We start with a nanobody of 115 residues, modelled against an archaeal thioredoxin.

The target sequence is: MVFQELVTDLDLSNHDNFVKNDFSVVHYFSDAKMDCLCVLPIFEGIAEEFNGKAQFGKVNIEEAEDVAKKHKVLRVPSILFFKKGNVIDRIEKFNSEDALRDKISCLL

The starting nanobody is: EVQLVESGGGLVQTGDSLRLSCAASGSTANISYTAWFRQAPGKQRELVARVNSGGSIKYADFAKVRFTISRDTAKQTVYLQMSSLRPEDTAVYYCAVASGFDAYWGQGTQVTVSS

Structure prediction before any mutation:
Amino acid sequence: MVFQELVTDLDLSNHDNFVKNDFSVVHYFSDAKMDCLCVLPIFEGIAEEFNGKAQFGKVNIEEAEDVAKKHKVLRVPSILFFKKGNVIDRIEKFNSEDALRDKISCLL
Amino acid sequence: EVQLVESGGGLVQTGDSLRLSCAASGSTANISYTAWFRQAPGKQRELVARVNSGGSIKYADFAKVRFTISRDTAKQTVYLQMSSLRPEDTAVYYCAVASGFDAYWGQGTQVTVSS
């Protein structure tokens, strides 16, 4: 059984088009950091909860360093919030699922 | 809380194989990722391979051909099968798990590959 992930893998080829929609939430991560691996499944759960209300993506910074630099992602894990291609907010200290849920609800 | 015990390291020759084991105990029901990392002296710790609870696997580029991660869920154990070992694989190998926002690490097992 294959569940298609509600979190889209983003790189240079698709990031800019992805974030042009009405509301996108993007997780920037590194496979080399367990903090990021902790966030991945939590982020997927939030993406499932808000399916249809926002688009969710993730960027592996080792595979898309230029994308991370363009948006001033200086540390991982980071979560950036986009509306119509513009960063409207970010979380750079992600340690609460409820805080992420509340932020998304507020920005919708 | 999760406790991890790595085993299976040792001194081997170039070209040999080793199987590392990571046995998990404690509150293991919520483990979302298990990963193998390695750290050679003077180098940064690097991912070798990871597997999530659904069985999705990712390997570092250097590991894709020579190493295999696998799970035995009945034993709460994750393995790293290493083949065609080279001196550059010499490192302390660490098992780590993600459970909620918490990462848990083993103490590591030394792998030394002589030429």

Numbering runs sequentially along each chain and follows no antibody scheme. All the structures and effects we discuss come from computation, with designs judged by interface scores and nothing measured by experiment.

The nanobody sits over a largely nonpolar, helical stretch of the target. In CDR1, Tyr33 lies against target Leu37, Leu40 and Pro41, and Ser32 also meets that proline. In CDR3, Ala98 touches target Cys38, while Phe101 reaches target Ile42 and the segment from Phe94 to Glu97. The target's Met34 is surrounded by the binder's Phe37, Ala96, Ala103 and Trp105. CDR2 supplies charge: Arg50 and Lys58 form salt bridges with target Asp31, and Lys58 also pairs with target Glu63. This is our first working design, and every mutation is made on the nanobody.

## Round 1: Along CDR3

We begin with Ala96 to Gly, Ala98 to Asn and Asp102 to Ser. The variant ranks far lower. The alanines had rested on target Met34 and Cys38, while the aspartate only grazed that cysteine. Removing one methyl group and replacing another with a polar side chain may spoil this nonpolar fit, but there is no reliable pose to check.

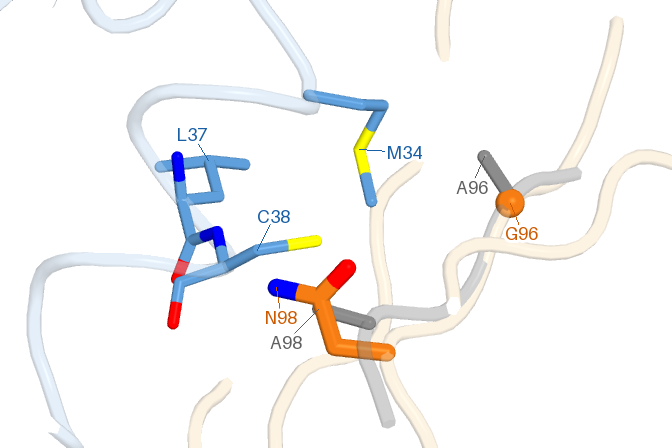
Ala98 to Asn and Ala96 to Gly, overlaid on the earlier pose, with old side chains gray, new ones orange, and target Met34, Leu37 and Cys38 blue. Throughout, dashed lines are the polar contacts of just the one model drawn; only those that persist from model to model count as bonds in the text.

## Round 2: Positions 98 and 101

Next come Ala98 to Asn and Phe101 to Thr, and the predicted effect is strongly negative. The variant cannot be placed with confidence. Threonine probably cannot span the surface that the ring covered around target Ile42 and Phe94, though the asparagine near target Cys38 could equally be responsible.

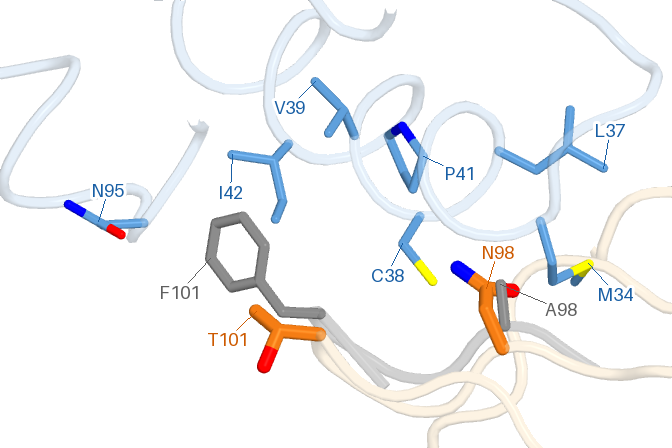
Phe101 to Thr and Ala98 to Asn, near target Cys38, Ile42 and Asn95.

## Round 3: Tryptophan in CDR1

Together, Tyr33 to Trp, Ala98 to Ser and Asp102 to Val are expected to reduce affinity sharply. No dependable pose emerges. The larger ring might crowd target Leu37, Leu40 and Pro41, and serine would bring a hydroxyl to the nonpolar contact with target Cys38.

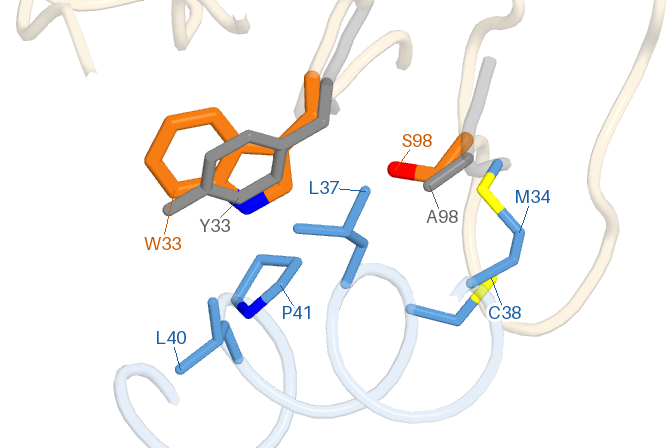
Tyr33 to Trp and Ala98 to Ser, with target Leu37, Cys38, Leu40 and Pro41.

## Round 4: Positions 50 and 98

With Arg50 to Lys and Ala98 to Tyr, the design is far inferior by the score, and its placement is uncertain. Lysine keeps the charge but lacks the flat, forked group that arginine offered target Asp31. Tyrosine may simply be too big for the space beside target Cys38.

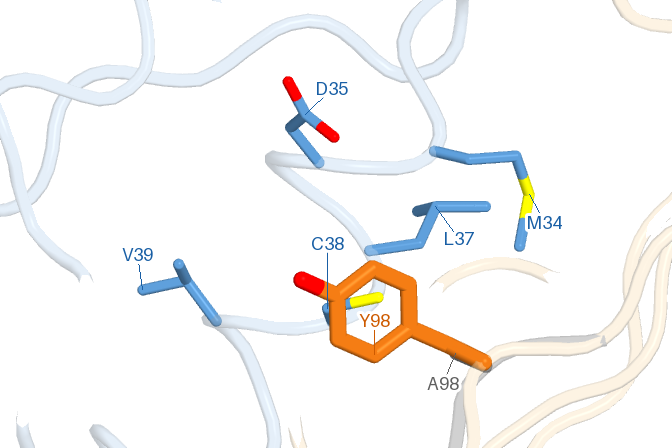
Ala98 to Tyr, overlaid on the earlier pose beside target Met34, Leu37 and Cys38.

## Round 5: CDR1 and CDR3 together

Now take Tyr33 to Arg, Gly100 to Pro and Phe101 to Gln. These are predicted to diminish binding greatly. Polar side chains replace the rings that covered target Leu40 and Phe94, and proline restricts a formerly flexible backbone. Any of these could matter, and without a trustworthy pose we cannot say more.

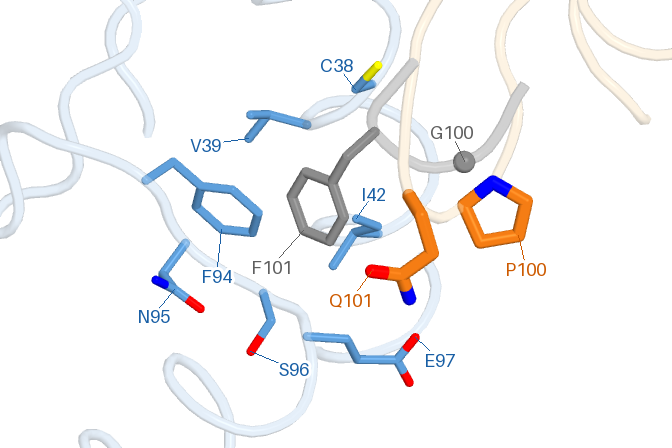
Phe101 to Gln and Gly100 to Pro, near target Cys38, Ile42 and Phe94.

## Round 6: Positions 33 and 100

The pairing of Tyr33 to Ala with Gly100 to Ile ranks much lower. The modelling settles on no clear arrangement. Alanine presumably leaves target Leu37, Leu40 and Pro41 uncovered, while isoleucine adds bulk where glycine just brushed target Cys38 and Ile42.

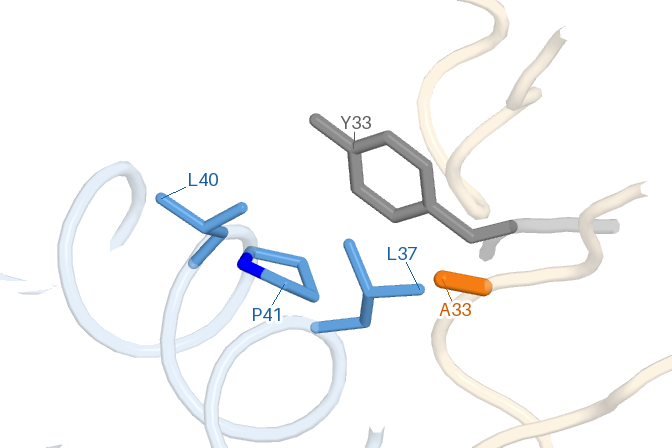
Tyr33 to Ala, facing target Leu37, Leu40 and Pro41.

## Round 7: Neighbours in CDR3

For Gly100 to Leu, Phe101 to Asn and Asp102 to Gly, the predicted effect is heavily negative. Here we have a pose to read. Leu100 leans on target Ile42 and Ala98 gains target Leu37, but Asn101 holds no stable contact, and position 102 stays marginal. The new packing apparently cannot make up for leaving the target's Phe94 region.

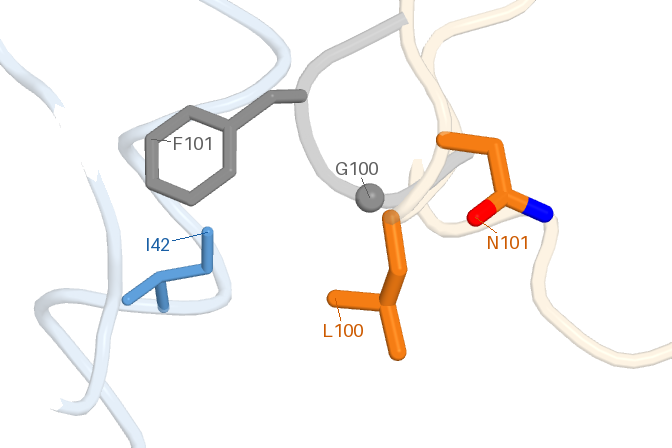
Phe101 to Asn and Gly100 to Leu beside target Ile42, with the old binder overlaid on the new pose.

## Round 8: Threonine and tryptophan

Ala98 to Thr and Phe101 to Trp give a design that is markedly inferior by the score. Thr98 adds target Leu37 to its contact with Cys38. Trp101 keeps most of the old ring's partners but loses target Glu97, and binder Tyr33 comes away from target Leu37. The larger side chains may be nudging the interface out of position.

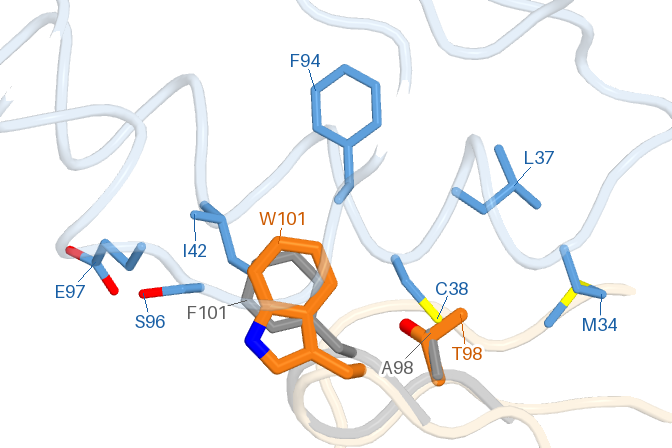
Phe101 to Trp and Ala98 to Thr, with target Leu37, Cys38, Ile42 and Phe94.

## Round 9: Positions 32 and 96

Combining Ser32 to Gly with Ala96 to Ile is expected to reduce affinity substantially. No convincing pose results. Glycine removes the side chain that met target Pro41, and isoleucine may overfill the space around target Met34.

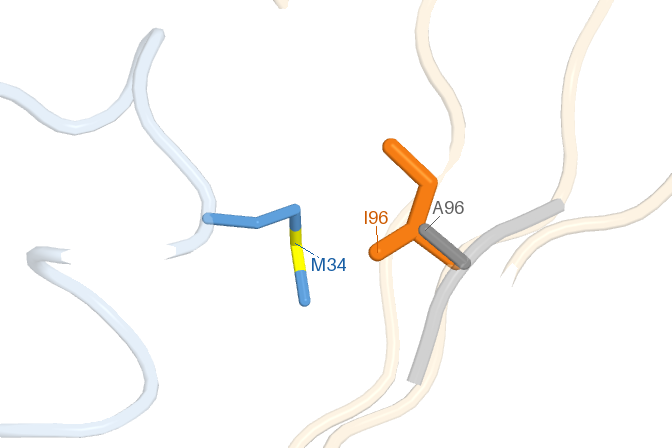
Ala96 to Ile, overlaid on the earlier pose next to target Met34.

## Round 10: A pair of alanines

Here we have Ala96 to Val and Ala103 to Ser, and the design ranks far lower. Both new residues still touch target Met34, so the contacts do not explain the drop. Branching at 96 or a hydroxyl at 103 might suit the methionine poorly.

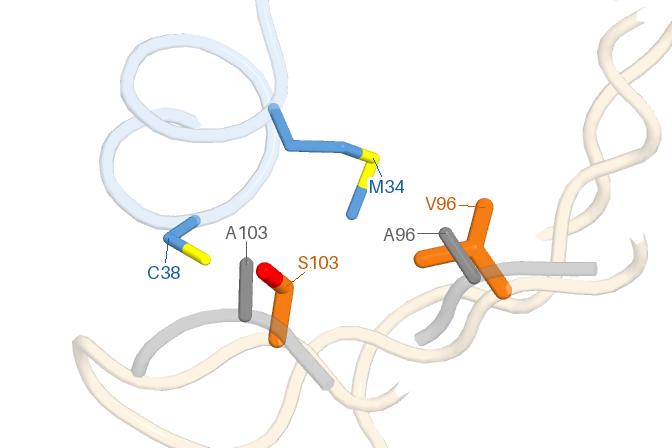
Ala103 to Ser and Ala96 to Val, with target Met34 and Cys38.

## Round 11: Proline and leucine

Ala98 to Pro and Phe101 to Leu are predicted to boost binding, and this becomes the working design. Where alanine met only target Cys38, the proline ring also reaches target Leu37 and Pro41. Leu101 covers less than phenylalanine did, but holds on to target Phe94.

Other contacts shift too. Binder Asn52 gains a hydrogen bond to target Glu44, and Arg50 trades target Leu37 for Leu40. Binder Ser32 leaves target Pro41, and binder Phe37 leaves target Ala32. Proline plausibly supplies compact nonpolar surface and stiffens the loop, but we cannot divide the credit between the mutations.

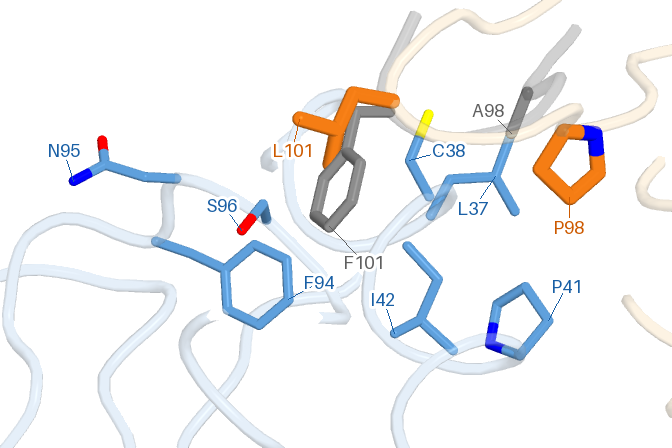
Phe101 to Leu and Ala98 to Pro, with target Leu37, Cys38, Pro41 and Phe94.

## Round 12: Positions 53 and 100

Adding Ser53 to Ala and Gly100 to Tyr has a large negative predicted effect. Ser53 had only skimmed target Glu44, as Gly100 had target Cys38 and Ile42. The new pose is unresolved, but the loop may need glycine's flexibility or lack room for a ring.

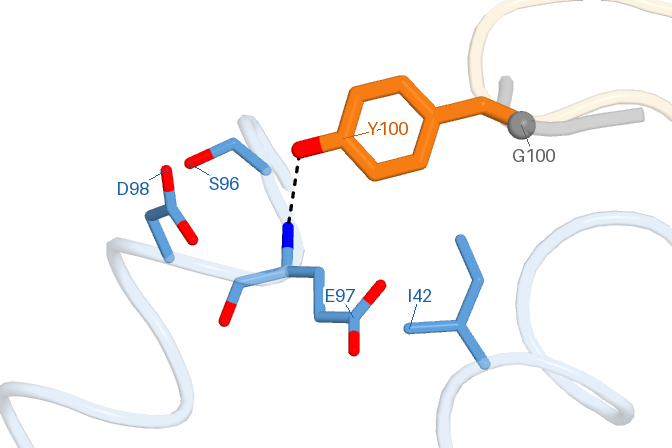
Gly100 to Tyr, near target Ile42, Ser96, Glu97 and Asp98.

## Round 13: Within CDR2

Arg50 to Asn and Asn52 to Tyr leave the variant far inferior by the score. The salt bridge to target Asp31 from position 50 disappears, as do Asn52's hydrogen bonds to target Glu5 and Glu44. Binder Ser56 also loses target Glu5, and Pro98 loses target Leu37. In exchange, Tyr52 rests on target Leu40 and Ser53 bonds to target Glu44, among other gains, which seem a poor replacement for the original polar network.

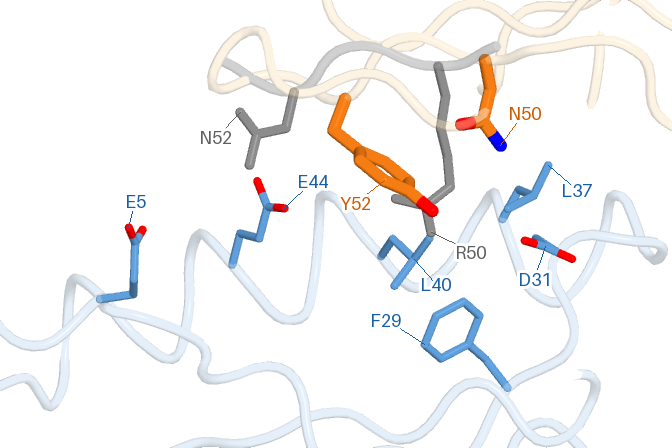
Asn52 to Tyr and Arg50 to Asn, with target Glu5, Asp31, Leu40 and Glu44.

## Round 14: A mutation in each loop

Tyr33 to Phe, Ser56 to Ile and Asp102 to Glu are expected to enhance affinity, and all three enter the working design. Phe33 keeps target Leu37, Leu40 and Pro41, so that packing does not need the hydroxyl. Ile56 lies against target Glu5, to which serine had hydrogen bonded, and Glu102 stays at the fringe of target Cys38. A more nonpolar contact surface may be the benefit, though no mutation is tested alone.

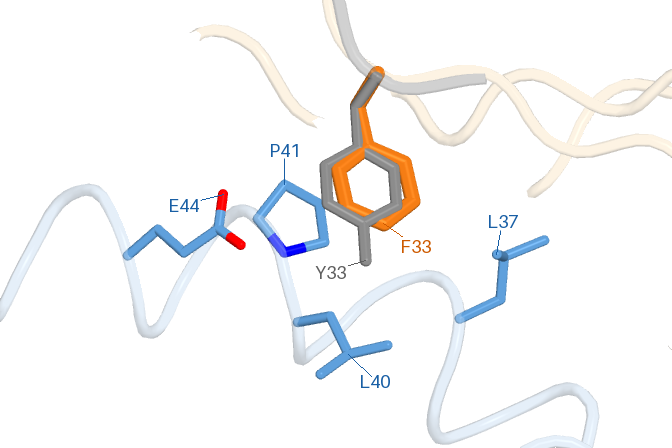
Tyr33 to Phe, facing target Leu37, Leu40, Pro41 and Glu44.

## Round 15: Positions 56, 100 and 101

With Ile56 to Val, Gly100 to Arg and Leu101 to Ile, the design ranks much lower. Val56 still meets target Glu5, and Arg100 makes a salt bridge with target Glu97. However, Ile101, which branches closer to the backbone than leucine, loses target Phe94. That loss, or the loss of glycine, may outweigh the new charge pair.

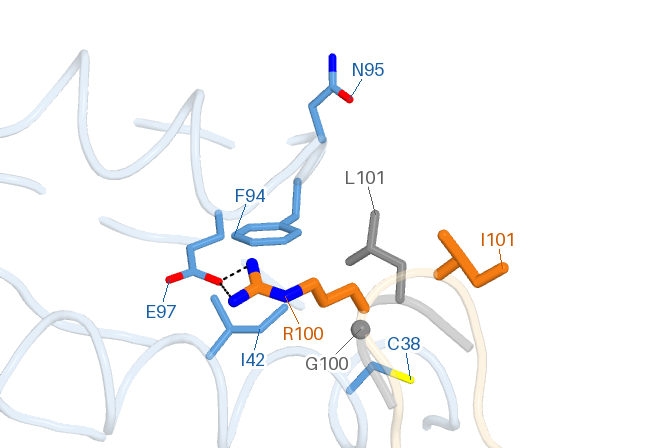
Leu101 to Ile and Gly100 to Arg, near target Ile42, Phe94 and Glu97.

## Round 16: Positions 30 and 99

Asn30 to Gly and Ser99 to Arg leave the ranking essentially unchanged, and neither is kept. These positions have no lasting contact with the target before or after, which fits the neutral result.

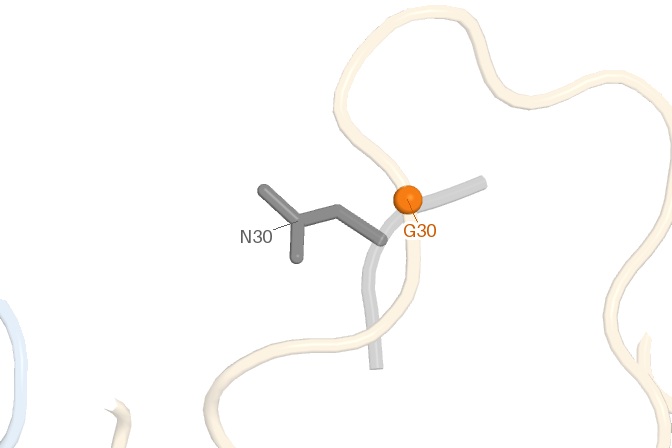
Asn30 to Gly, with no target residue near enough to draw.

## Round 17: Positions 99 and 103

Ser99 to Arg returns, now with Ala103 to Ile. The predicted effect is positive, and both join the working design. Ala103 had only grazed target Leu37 and Cys38, whereas isoleucine settles against both and against target Met34. Arg99 still has no stable partner and was part of a neutral pair in the previous round. Fuller nonpolar packing at 103 is therefore the likelier cause, although it is not strictly isolated.

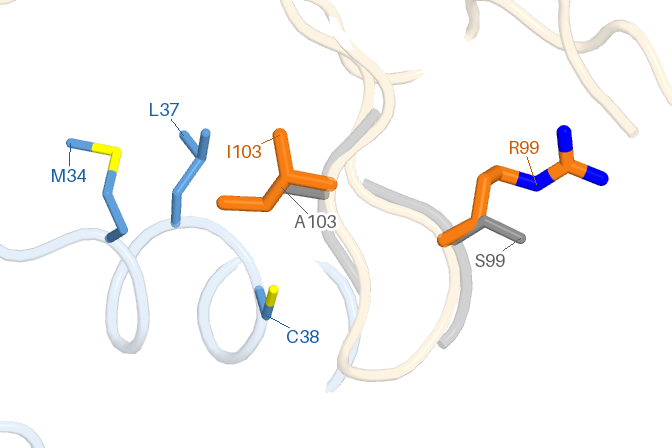
Ala103 to Ile and Ser99 to Arg, with target Met34, Leu37 and Cys38.

## Round 18: Positions 50 and 101

Arg50 to Ser and Leu101 to Lys are predicted to diminish binding severely, so the working design stands. The variant has no reliable placement. Serine cannot form the salt bridge with target Asp31, and lysine would put a charge beside target Phe94, so both sites probably suffer.

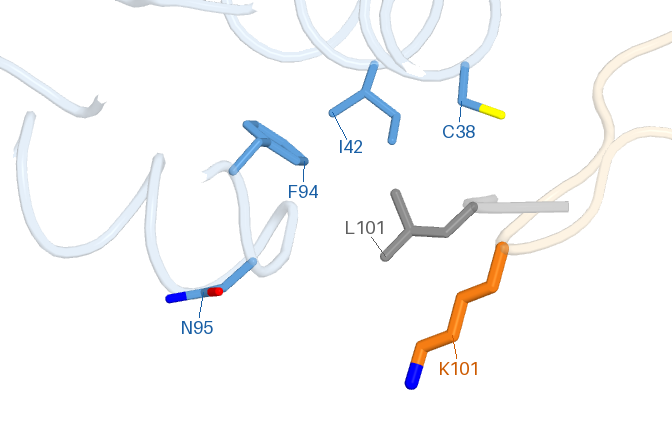
Leu101 to Lys, overlaid on the earlier pose near target Ile42, Phe94 and Asn95.

## What this target wants

The best design overall comes from round 17, and it is far superior to the start by the score. It carries Tyr33 to Phe, Ser56 to Ile, Ala98 to Pro, Ser99 to Arg, Phe101 to Leu, Asp102 to Glu and Ala103 to Ile, and its interface is predicted with confidence.

Its sequence is: EVQLVESGGGLVQTGDSLRLSCAASGSTANISFTAWFRQAPGKQRELVARVNSGGIIKYADFAKVRFTISRDTAKQTVYLQMSSLRPEDTAVYYCAVPRGLEIYWGQGTQVTVSS

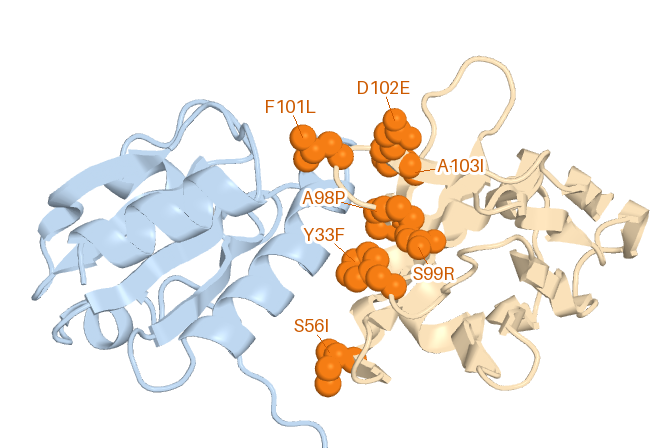
The whole final complex, with the target pale blue, the binder pale orange, and side chains that differ from the start as orange spheres.

The predictions favor a close, nonpolar cover over the target from Met34 to Pro41. On the binder, that means a phenyl ring at 33, a compact proline at 98 and a larger aliphatic side chain at 103, with framework Phe37 and Trp105 around target Met34. Further out, they favor leucine at 101 against target Phe94 and accept isoleucine at 56, which ends up against target Phe3.

They also favor keeping partners for the target's acidic residues: binder Arg50 for Asp31, binder Lys58 for Glu63, and binder Asn52 for Glu44. Binder positions 30 and 99 look tolerant.

What to avoid is less certain, because the mutations always come in groups. Still, designs rank far lower whenever they replace the binder's Arg50, Ala96 or Gly100, put a polar or bulky aromatic residue at 98, or make 101 polar. Even among nonpolar residues, shape appears to matter, since tryptophan and isoleucine at 101 both occur in designs that fall well behind.